# Reading a nanobody interface against a HicB family protein

The target is a HicB family protein from the Terrabacteria group: MLTYKGYHAKVSFDEEDGLFVGEVFGINDSLNFHGRSVDELTASFHDCIDNYLDACAKFHKNPDKEFKGSFNIRIPSDLHRRLALEATRKNLSLNQFIKNTLSQAVPERAQV

The starting binder is a nanobody of 112 residues: EVQLVESGGGLVQAGGSLRLSCVASGIDVQYSYLAWYRQPPGNERDWVATIGYIKPYYADSVKGRFTVSRDNAKNTLYLQMNSLEPEDTATYYCWDQRTNIWGQGTLVTVSS

Predicted structure:
């Protein structure tokens, strides 16, 4: 995972084109880049972020910040119903139940 | 010299459709990260959609209604907008992430 100026990017390899492909995540805007080497990929990432920040400054837009702790998902209506019912059974709000469930799925590393 | 020119904006009734075009010169649309942004009157410029290297990306507010595509022979990016709502009223801009070049915008007005 690449990091630059507080932004994080996932990197994958596209076998068909022989490229490393990067996607900035944790923000709403879509920022993407690629390179054929680690050096080229890293330079592309830095340019991507610098260009985004420059554009935001030019138009007086606040740059989208990493991970606000809130996001939207689209789920089947039956799953939504089942989540709401289970939250009620456990005497939790829907948000509390979903948060607890997600925390179990992506646990923090144990601090020893 | 990189240039992006948007067109296809206009006045449309709610529920209607429009297709926006962004004609590029000085870059190859096939290998570019081009994005659509929009600026509602009196508001910040917000991300709408990006034609990424691997797949297209959409803001949650437009998923299922808008489709981004490209025509490599015409070096043109398209934004197909369906089921338009008054909240979609904005000036729509095309942005090339790598060169940090913006188009001049095309106004879309959606009336009740």
């Amino acid at each position: 995972m690449l990091t630059y100026k507080g932004y994080h990017a996932k990197v994958s390899f596209d076998e068909e084109d022989g490229l490393f492909v990067g996607e900035v995540f944790g923000i709403n805007d879509s920022l993407n880049f690629h390179g054929r080497s680690v050096d080229e990929l890293t330079a592309s990432f830095h340019d991507c972020i610098d260009n985004y920040l420059d554009a935001c400054a030019k138009f007086h837009k606040n740059p989208d910040k990493e991970f606000k702790g809130s996001f939207n998902i689209r789920i089947p209506s039956d799953l939504h119903r089942r989540l709401a019912l289970e939250a009620t059974r456990k005497n939790l709000s829907l948000n509390q139940f979903i948060k607890n469930t997600l925390s179990q799925a992506v646990p923090e590393r144990a601090q020893v | 010299e990189v240039q992006l020119v948007e067109s296809g904006g206009g006045l449309v009734q709610a529920g209607g459709s429009l297709r926006l075009s962004c004609v590029a010169s000085g870059i190859d649309v096939q290998y570019s990260y081009l994005a659509w942004y929009r600026q509602p009157p009196g508001n910040e410029r917000d991300w709408v959609a990006t034609i990424g290297y691997i797949k297209p990306y959409y803001a949650d507010s437009v998923k299922g209604r808008f489709t981004v595509s490209r025509d490599n022979a015409k070096n043109t990016l398209y934004l197909q907008m369906n089921s338009l709502e008054p909240e979609d009223t904005a000036t729509y801009y095309c942005w090339d992430q790598r060169t940090n070049i913006w188009g001049q915008g095309t106004l879309v007005t959606v009336s009740s």

Residues are numbered sequentially along each chain, without an antibody numbering scheme. The starting nanobody covers target strands carrying Leu19, Val21, Glu23 and Asn32 to His34, the loop from Asn28 to Leu31, and a helix running through Cys48, Asn51 and Phe59.

All structures and binding effects here are computed predictions, not measurements. Each candidate is built from, and compared with, the parent sequence, meaning the best design so far. Changes are always in the binder.

## 1. Tyr31→Leu, Gln97→Phe and Asn100→Trp

Tyr31 grazes target His34. Gln97 rests on target Leu31 and Cys48 and hydrogen-bonds to the Asn32 backbone and Asn51, while Asn100 touches target Asn51 and hydrogen-bonds to Asp54. If built, would this candidate beat the parent sequence?

Probably not; it is predicted to fall far short, with no reliable placement on the target. Lost hydrogen bonds or added bulk could each contribute.

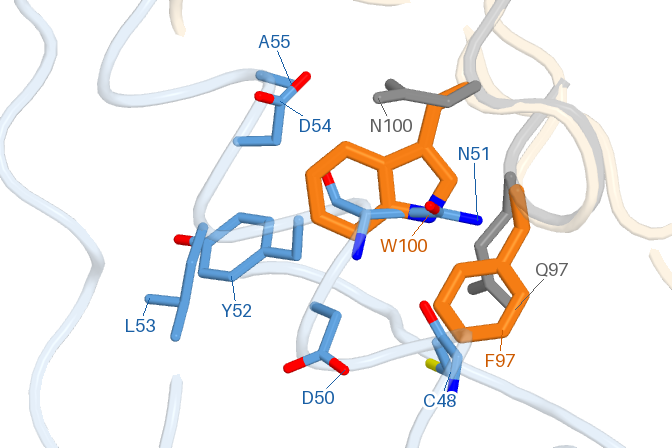
Gln97→Phe and Asn100→Trp overlaid on the parent's pose near target Cys48, Asn51 and Asp54, with old side chains gray, new ones orange and target residues blue. The close-ups each come from a single predicted structure, whose polar contacts are dashed; the text counts only contacts that most of the models share.

## 2. Tyr31→Ile, Tyr33→Lys and Tyr57→His

Tyr31 skims target His34, Tyr33 lies along and hydrogen-bonds to the target's Asn32 to His34 strand, and Tyr57 leans on target Glu23 and Ser30. Would this candidate bind more weakly or more strongly?

Much more weakly, the prediction says. No convincing complex emerges, perhaps because three tyrosine contacts are disturbed at once.

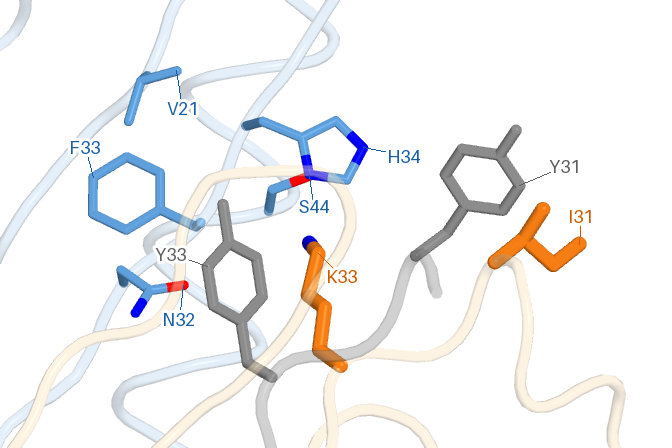
Tyr33→Lys and Tyr31→Ile beside target Asn32, Phe33 and His34.

## 3. Asn100→Asp

Asn100, in CDR3, touches target Asn51 and hydrogen-bonds to Asp54. Can you tell whether this candidate loses or gains affinity?

It is predicted to lose affinity, and its placement becomes uncertain. Aspartate gives up the amide's hydrogen-bond donor and puts a negative charge by target Asp54, so repulsion is a likely cause.

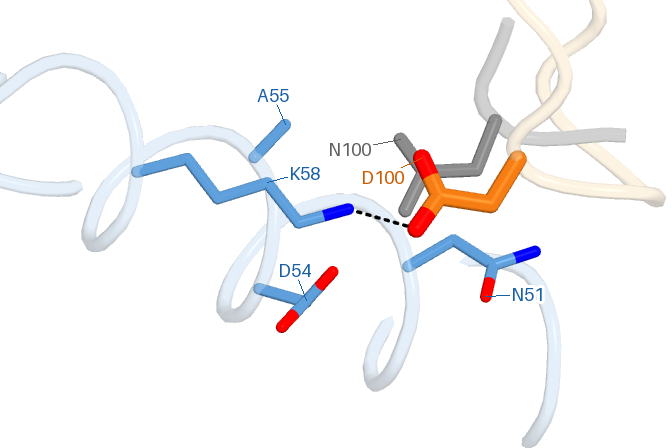
Asn100→Asp beside target Asn51, Asp54 and Lys58.

## 4. Tyr31→Gly, Tyr53→His and Trp95→Phe

Tyr31 brushes target His34. Tyr53 covers target Leu19 and Val21 and hydrogen-bonds to Asp17, and Trp95 sits against target Leu31, Tyr52 and Ala55. Is binding preserved, improved or reduced?

Greatly reduced, as modelled, with no dependable pose. All three side chains shrink, which may leave too little contact surface.

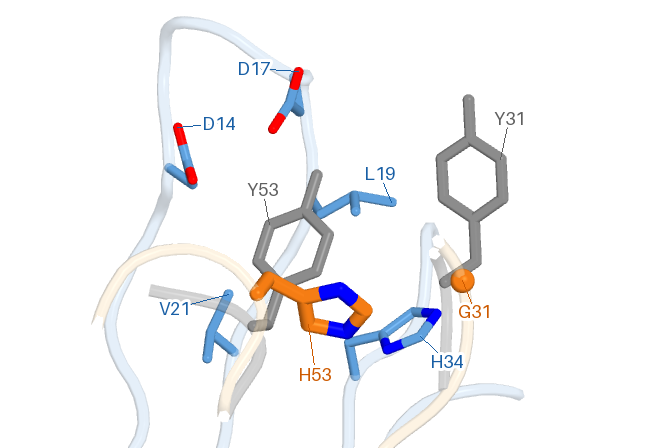
Tyr53→His and Tyr31→Gly overlaid on the parent's pose near target Asp17, Leu19, Val21 and His34.

## 5. Arg98→Ile

Arg98, in CDR3, reaches the target only through a backbone hydrogen bond to Asn51. What does isoleucine do to the strength of the complex?

It is predicted to strengthen it, and this candidate becomes the parent sequence. The backbone bond stays and no new contact appears, so the contacts do not explain the gain.

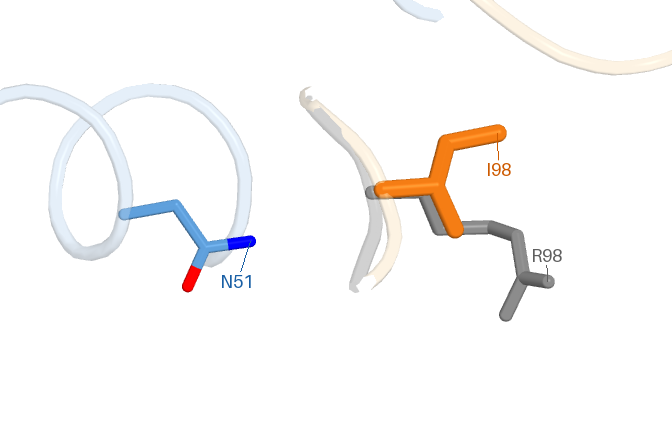
Arg98→Ile beside target Asn51.

## 6. Gln97→Tyr

Gln97 fits against target Cys48, bonding to the target's Asn32 backbone and, through its own backbone, to Asn51. Is the binder improved by tyrosine here?

It appears not; predicted binding worsens sharply and no clear pose remains. An aromatic ring is probably too bulky between the target's strand and helix, consistent with the earlier Phe97 candidate.

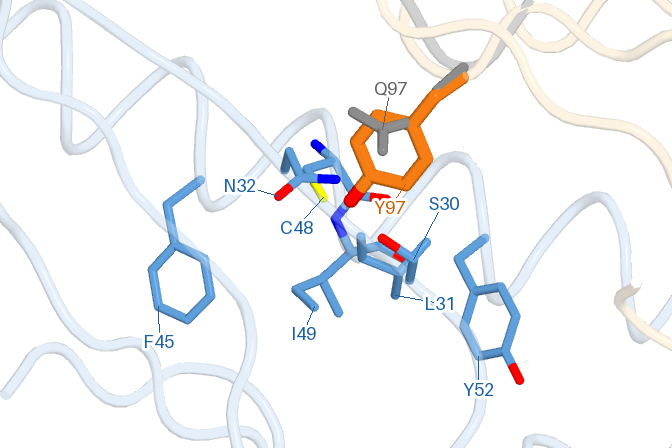
Gln97→Tyr overlaid on the parent's pose among target Leu31, Asn32, Cys48 and Tyr52.

## 7. Tyr33→Arg and Asn100→Gly

Tyr33 follows the target strand and hydrogen-bonds to its His34; Asn100 contacts target Asn51 and Asp54. Assuming this candidate were made, would it outdo the parent sequence?

Probably not; it is expected to trail badly, without a trustworthy pose. A long, charged side chain may suit this strand poorly, but glycine also removes the bond to target Asp54.

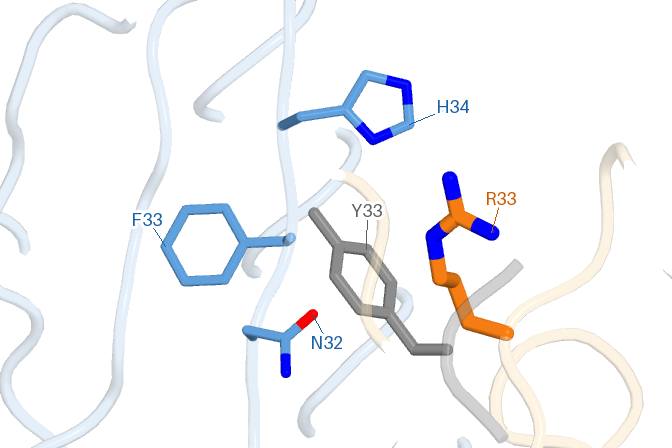
Tyr33→Arg beside target Asn32, Phe33 and His34.

## 8. Tyr57→Leu and Gln97→Leu

Tyr57 touches target Ser30 and hydrogen-bonds to Glu23, while Gln97 contacts target Asn32, Cys48 and Asn51. Would two leucines make binding weaker or stronger?

Far weaker, by prediction, and the binder finds no convincing position. Leucine's side chain cannot hydrogen-bond, which may matter beside acidic target Glu23, but neither change is tested alone.

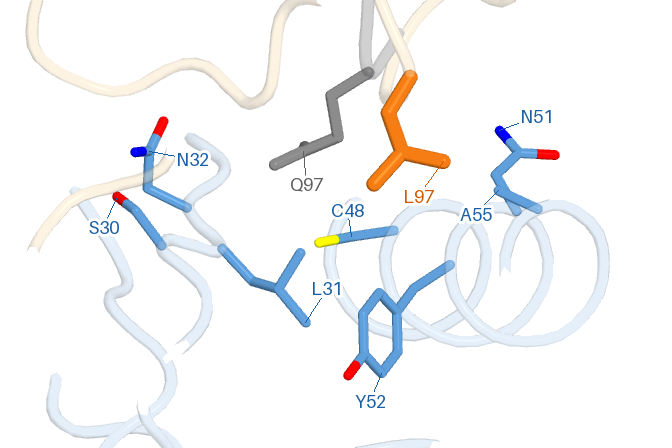
Gln97→Leu among target Leu31, Cys48, Asn51 and Tyr52.

## 9. Tyr33→Phe and Tyr53→Gly

Tyr33 hydrogen-bonds to target His34. Tyr53 bonds to target Asp17 and covers Leu19 and Val21. Does this candidate lose or gain affinity?

It loses a great deal of predicted affinity, and its pose is unresolved. One change removes a hydroxyl and the other a whole side chain, plausibly loosening the hold on the target's strands.

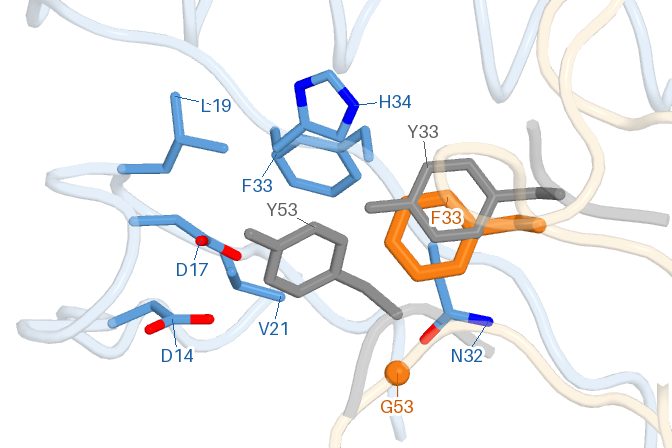
Tyr33→Phe and Tyr53→Gly near target Asp17, Leu19, Val21 and His34.

## 10. Tyr53→Arg, Ile54→Pro and Tyr57→Arg

In CDR2, Tyr53 contacts target Asp17, Leu19 and Val21, Ile54 rests on target Val21, and Tyr57 contacts target Glu23 and Ser30. Do these changes preserve, improve or reduce binding?

They improve predicted binding, and all three pass into the parent sequence. Arg53 forms salt bridges with target Asp14 and Asp17, and Arg57 with target Glu23. Pro54 makes no lasting contact, and Gln97 leaves target Cys48. Matching this acidic patch with positive charge probably helps, though no change can be credited separately.

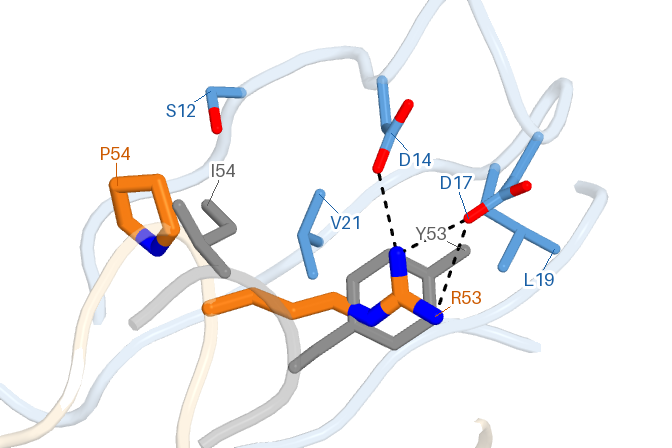
Tyr53→Arg and Ile54→Pro near target Asp14, Asp17 and Val21.

## 11. Tyr31→Trp and Asn100→Arg

Tyr31 only just reaches target His34, and Asn100 contacts target Asn51 and Asp54. What does this pair do to the complex?

It weakens the modelled complex greatly. Yet Trp31 meets target Asp17 and Leu19, Arg100 forms a salt bridge with target Asp54, and Gln97 regains target Cys48. Meanwhile, binder Asp46 loses its salt bridge to target Lys61, and Trp102 leaves target Ala55. These contacts do not readily explain so large a drop.

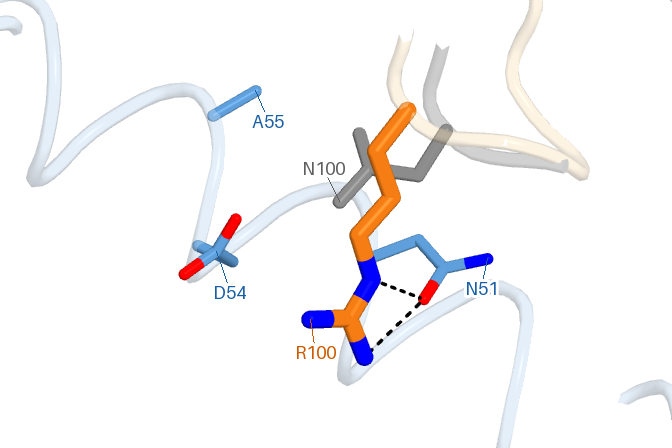
Asn100→Arg beside target Asn51, Asp54 and Ala55.

## 12. Tyr33→Thr and Gln97→Leu

Tyr33 lies along target Asn32 to His34. Gln97 touches target Leu31 and hydrogen-bonds to Asn51 and to the Ser30 and Asn32 backbone. Is the binder improved by these changes?

It appears so, as computed, and both join the parent sequence. The pose shifts: Thr33 bonds to the target backbone at Ser30 and Asn32, while Leu97 nestles among target Leu31, Cys48, Asn51 and Tyr52. Tyr31 gains hydrogen bonds to target Asp14 and Asp17, while framework bonds to target Asp29 and Lys61 disappear, as do the CDR2 salt bridges.

Threonine may take over glutamine's polar role, freeing leucine to fill a largely hydrophobic pocket. Leu97 also appears in candidate 8, so its value probably depends on its companions.

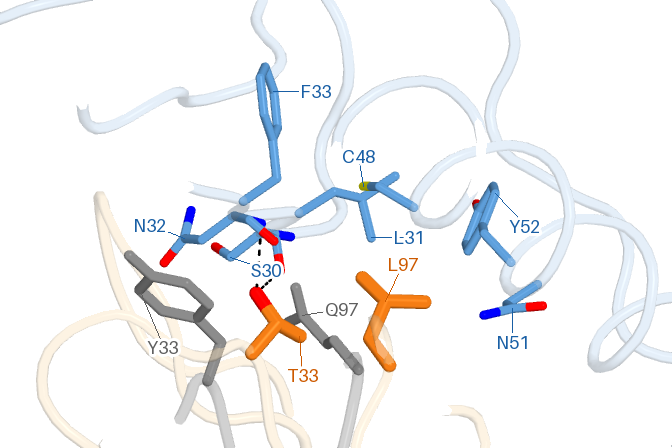
Gln97→Leu and Tyr33→Thr among target Ser30, Leu31, Asn32, Cys48 and Tyr52.

## 13. Arg57→Asn, Leu97→Gly and Ile98→Ala

Arg57 now bonds to the target's Asn28 backbone, Leu97 fills the pocket by target Leu31, and Ile98 touches target Phe33 and Cys48. If built, would this candidate bind better than the parent sequence?

Probably not; the prediction puts it far behind, with no reliable docking. Stripping two hydrophobic side chains likely leaves a gap, and shortening Arg57 may add to the loss.

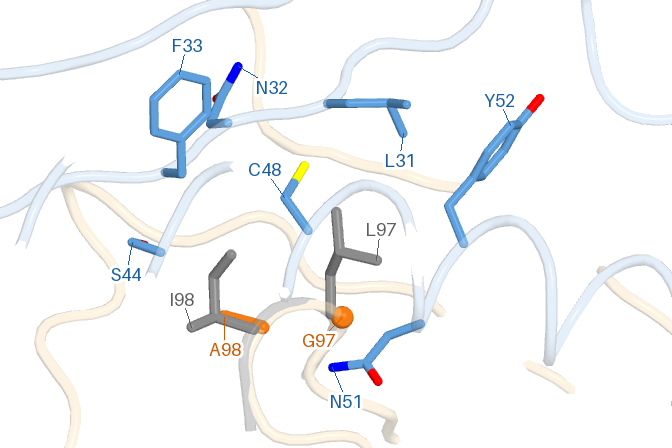
Leu97→Gly and Ile98→Ala overlaid on the parent's pose near target Leu31, Phe33, Cys48 and Tyr52.

## 14. Gly52→Lys

Gly52, in CDR2, lies just within reach of target Ser30 and Asn32. Would lysine give weaker or stronger binding?

Much weaker, according to the prediction, and no stable placement emerges. The backbones probably approach too closely here to admit a long side chain.

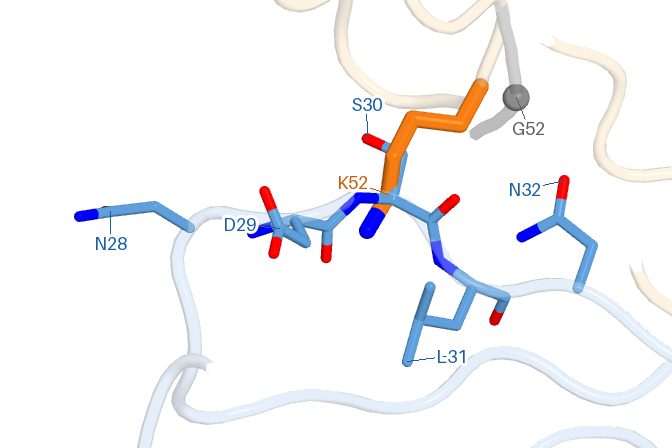
Gly52→Lys overlaid on the parent's pose beside target Ser30, Leu31 and Asn32.

## 15. Ile98→Arg

Ile98 sits against target Phe33 and Cys48, and its backbone bonds to target Asn51. Does restoring arginine lose or gain affinity?

It loses predicted affinity. Arg98 keeps the backbone bond and the Cys48 contact but trades target Phe33 for Ser44. A hydrophobic side chain seems to suit this spot better, in agreement with candidate 5.

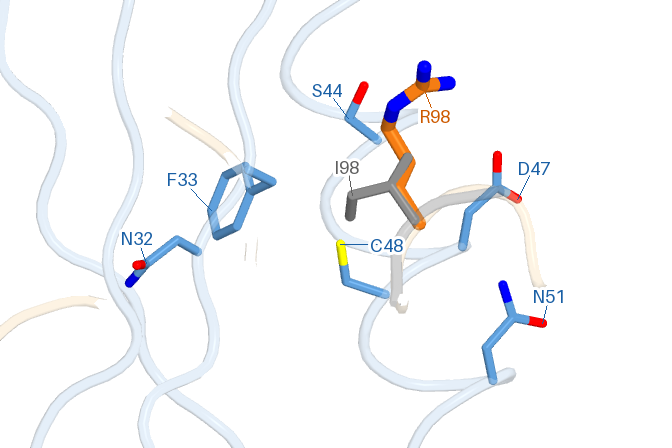
Ile98→Arg near target Phe33, Ser44, Cys48 and Asn51.

## 16. Lys55→Arg

Lys55, in CDR2, hydrogen-bonds through its backbone to target Ser30. Is binding preserved, improved or reduced with arginine?

Preserved, as modelled, and the parent sequence keeps lysine. Arg55 makes the same bond, as one might expect when a similar side chain replaces one that makes no contact itself.

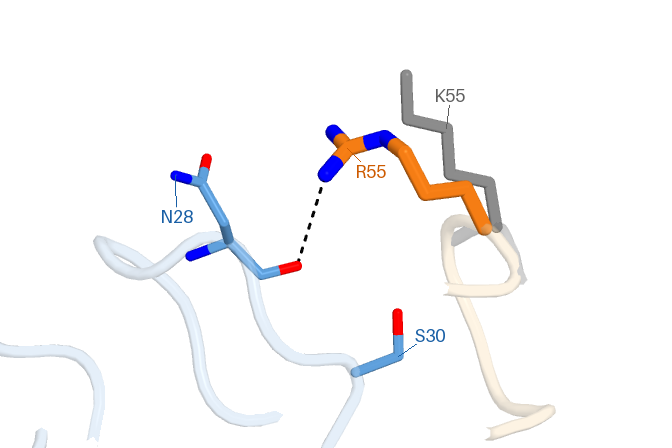
Lys55→Arg near target Asn28 and Ser30.

## 17. Thr33→Tyr, Arg53→Tyr and Arg57→Tyr

Thr33 bonds to the target backbone at Ser30 and Asn32, Arg53 uses its own backbone to bond to target Asn32, and Arg57 contacts target Asn28. What does restoring the three starting tyrosines do to the complex?

It is predicted to weaken it severely, leaving no credible pose. The rings may not fit the shifted interface, and the original arrangement may be unavailable without Gln97.

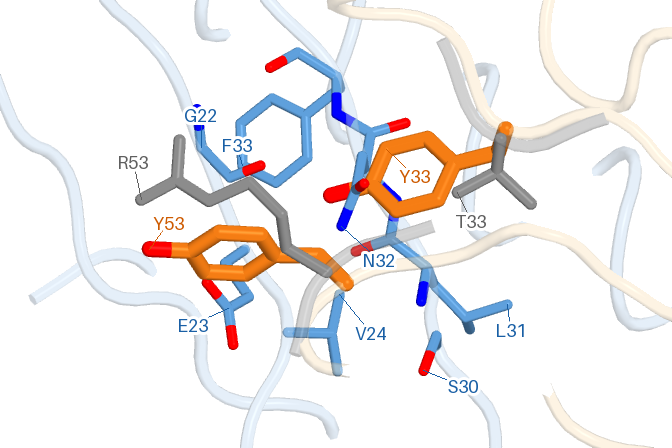
Arg53→Tyr and Thr33→Tyr overlaid on the parent's pose near target Glu23, Ser30 and Asn32.

## 18. Pro54→His

Pro54 makes only glancing contact with target Glu23 and Ser30. Is the binder improved by histidine?

It appears not; computed binding is far worse. His54 gains a hydrogen bond to target Glu23, but Lys55 loses its backbone bond to target Ser30. Proline may hold CDR2 in a shape that supports that bond.

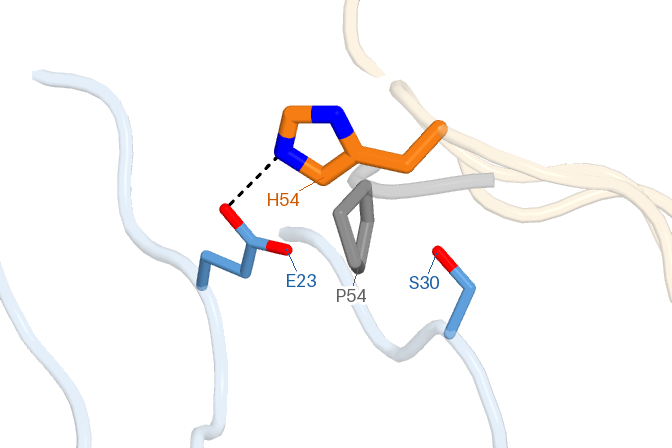
Pro54→His beside target Glu23 and Ser30.

## The final design and what the target wants

Candidate 12 is the best overall, predicted to bind far better than the start, with a confidently modelled interface. It carries Tyr33→Thr, Tyr53→Arg, Ile54→Pro, Tyr57→Arg, Gln97→Leu and Arg98→Ile.

Its sequence is: EVQLVESGGGLVQAGGSLRLSCVASGIDVQYSTLAWYRQPPGNERDWVATIGRPKPRYADSVKGRFTVSRDNAKNTLYLQMNSLEPEDTATYYCWDLITNIWGQGTLVTVSS

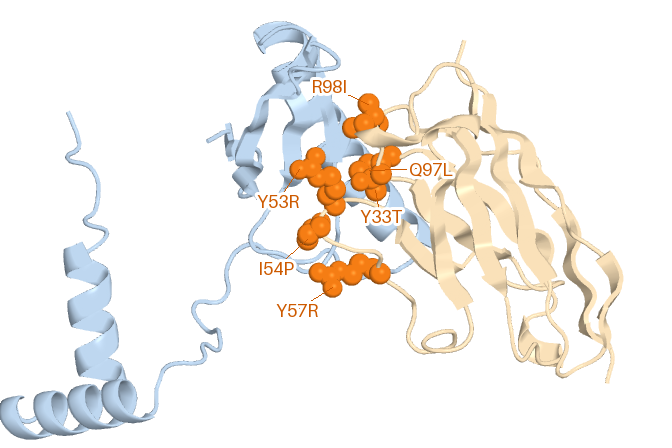
The final complex, with the target pale blue, the binder pale orange and side chains that differ from the start as orange spheres.

The predictions favor medium-sized aliphatic side chains at binder positions 97 and 98, against target Leu31, Phe33, Cys48 and Tyr52, with Leu97 accompanied by a small, polar Thr33. Along target Asn28 to Asn32, they favor hydrogen bonds involving backbone atoms, made by Thr33 and by a CDR2 containing Gly52, Pro54 and arginines at 53 and 57. Position 55 accepts lysine or arginine.

Around this core, the favored design keeps Tyr31 on target Asp14 and Asp17, Trp95 and Asn100 on target Asn51, and framework Tyr37, Arg45 and Trp102 on target Phe59, though their individual contributions are not isolated.

The predictions argue against aromatic rings at binder position 97, a long side chain at 52, histidine at 54, arginine at 98, and negative charge at 100, beside target Asp54.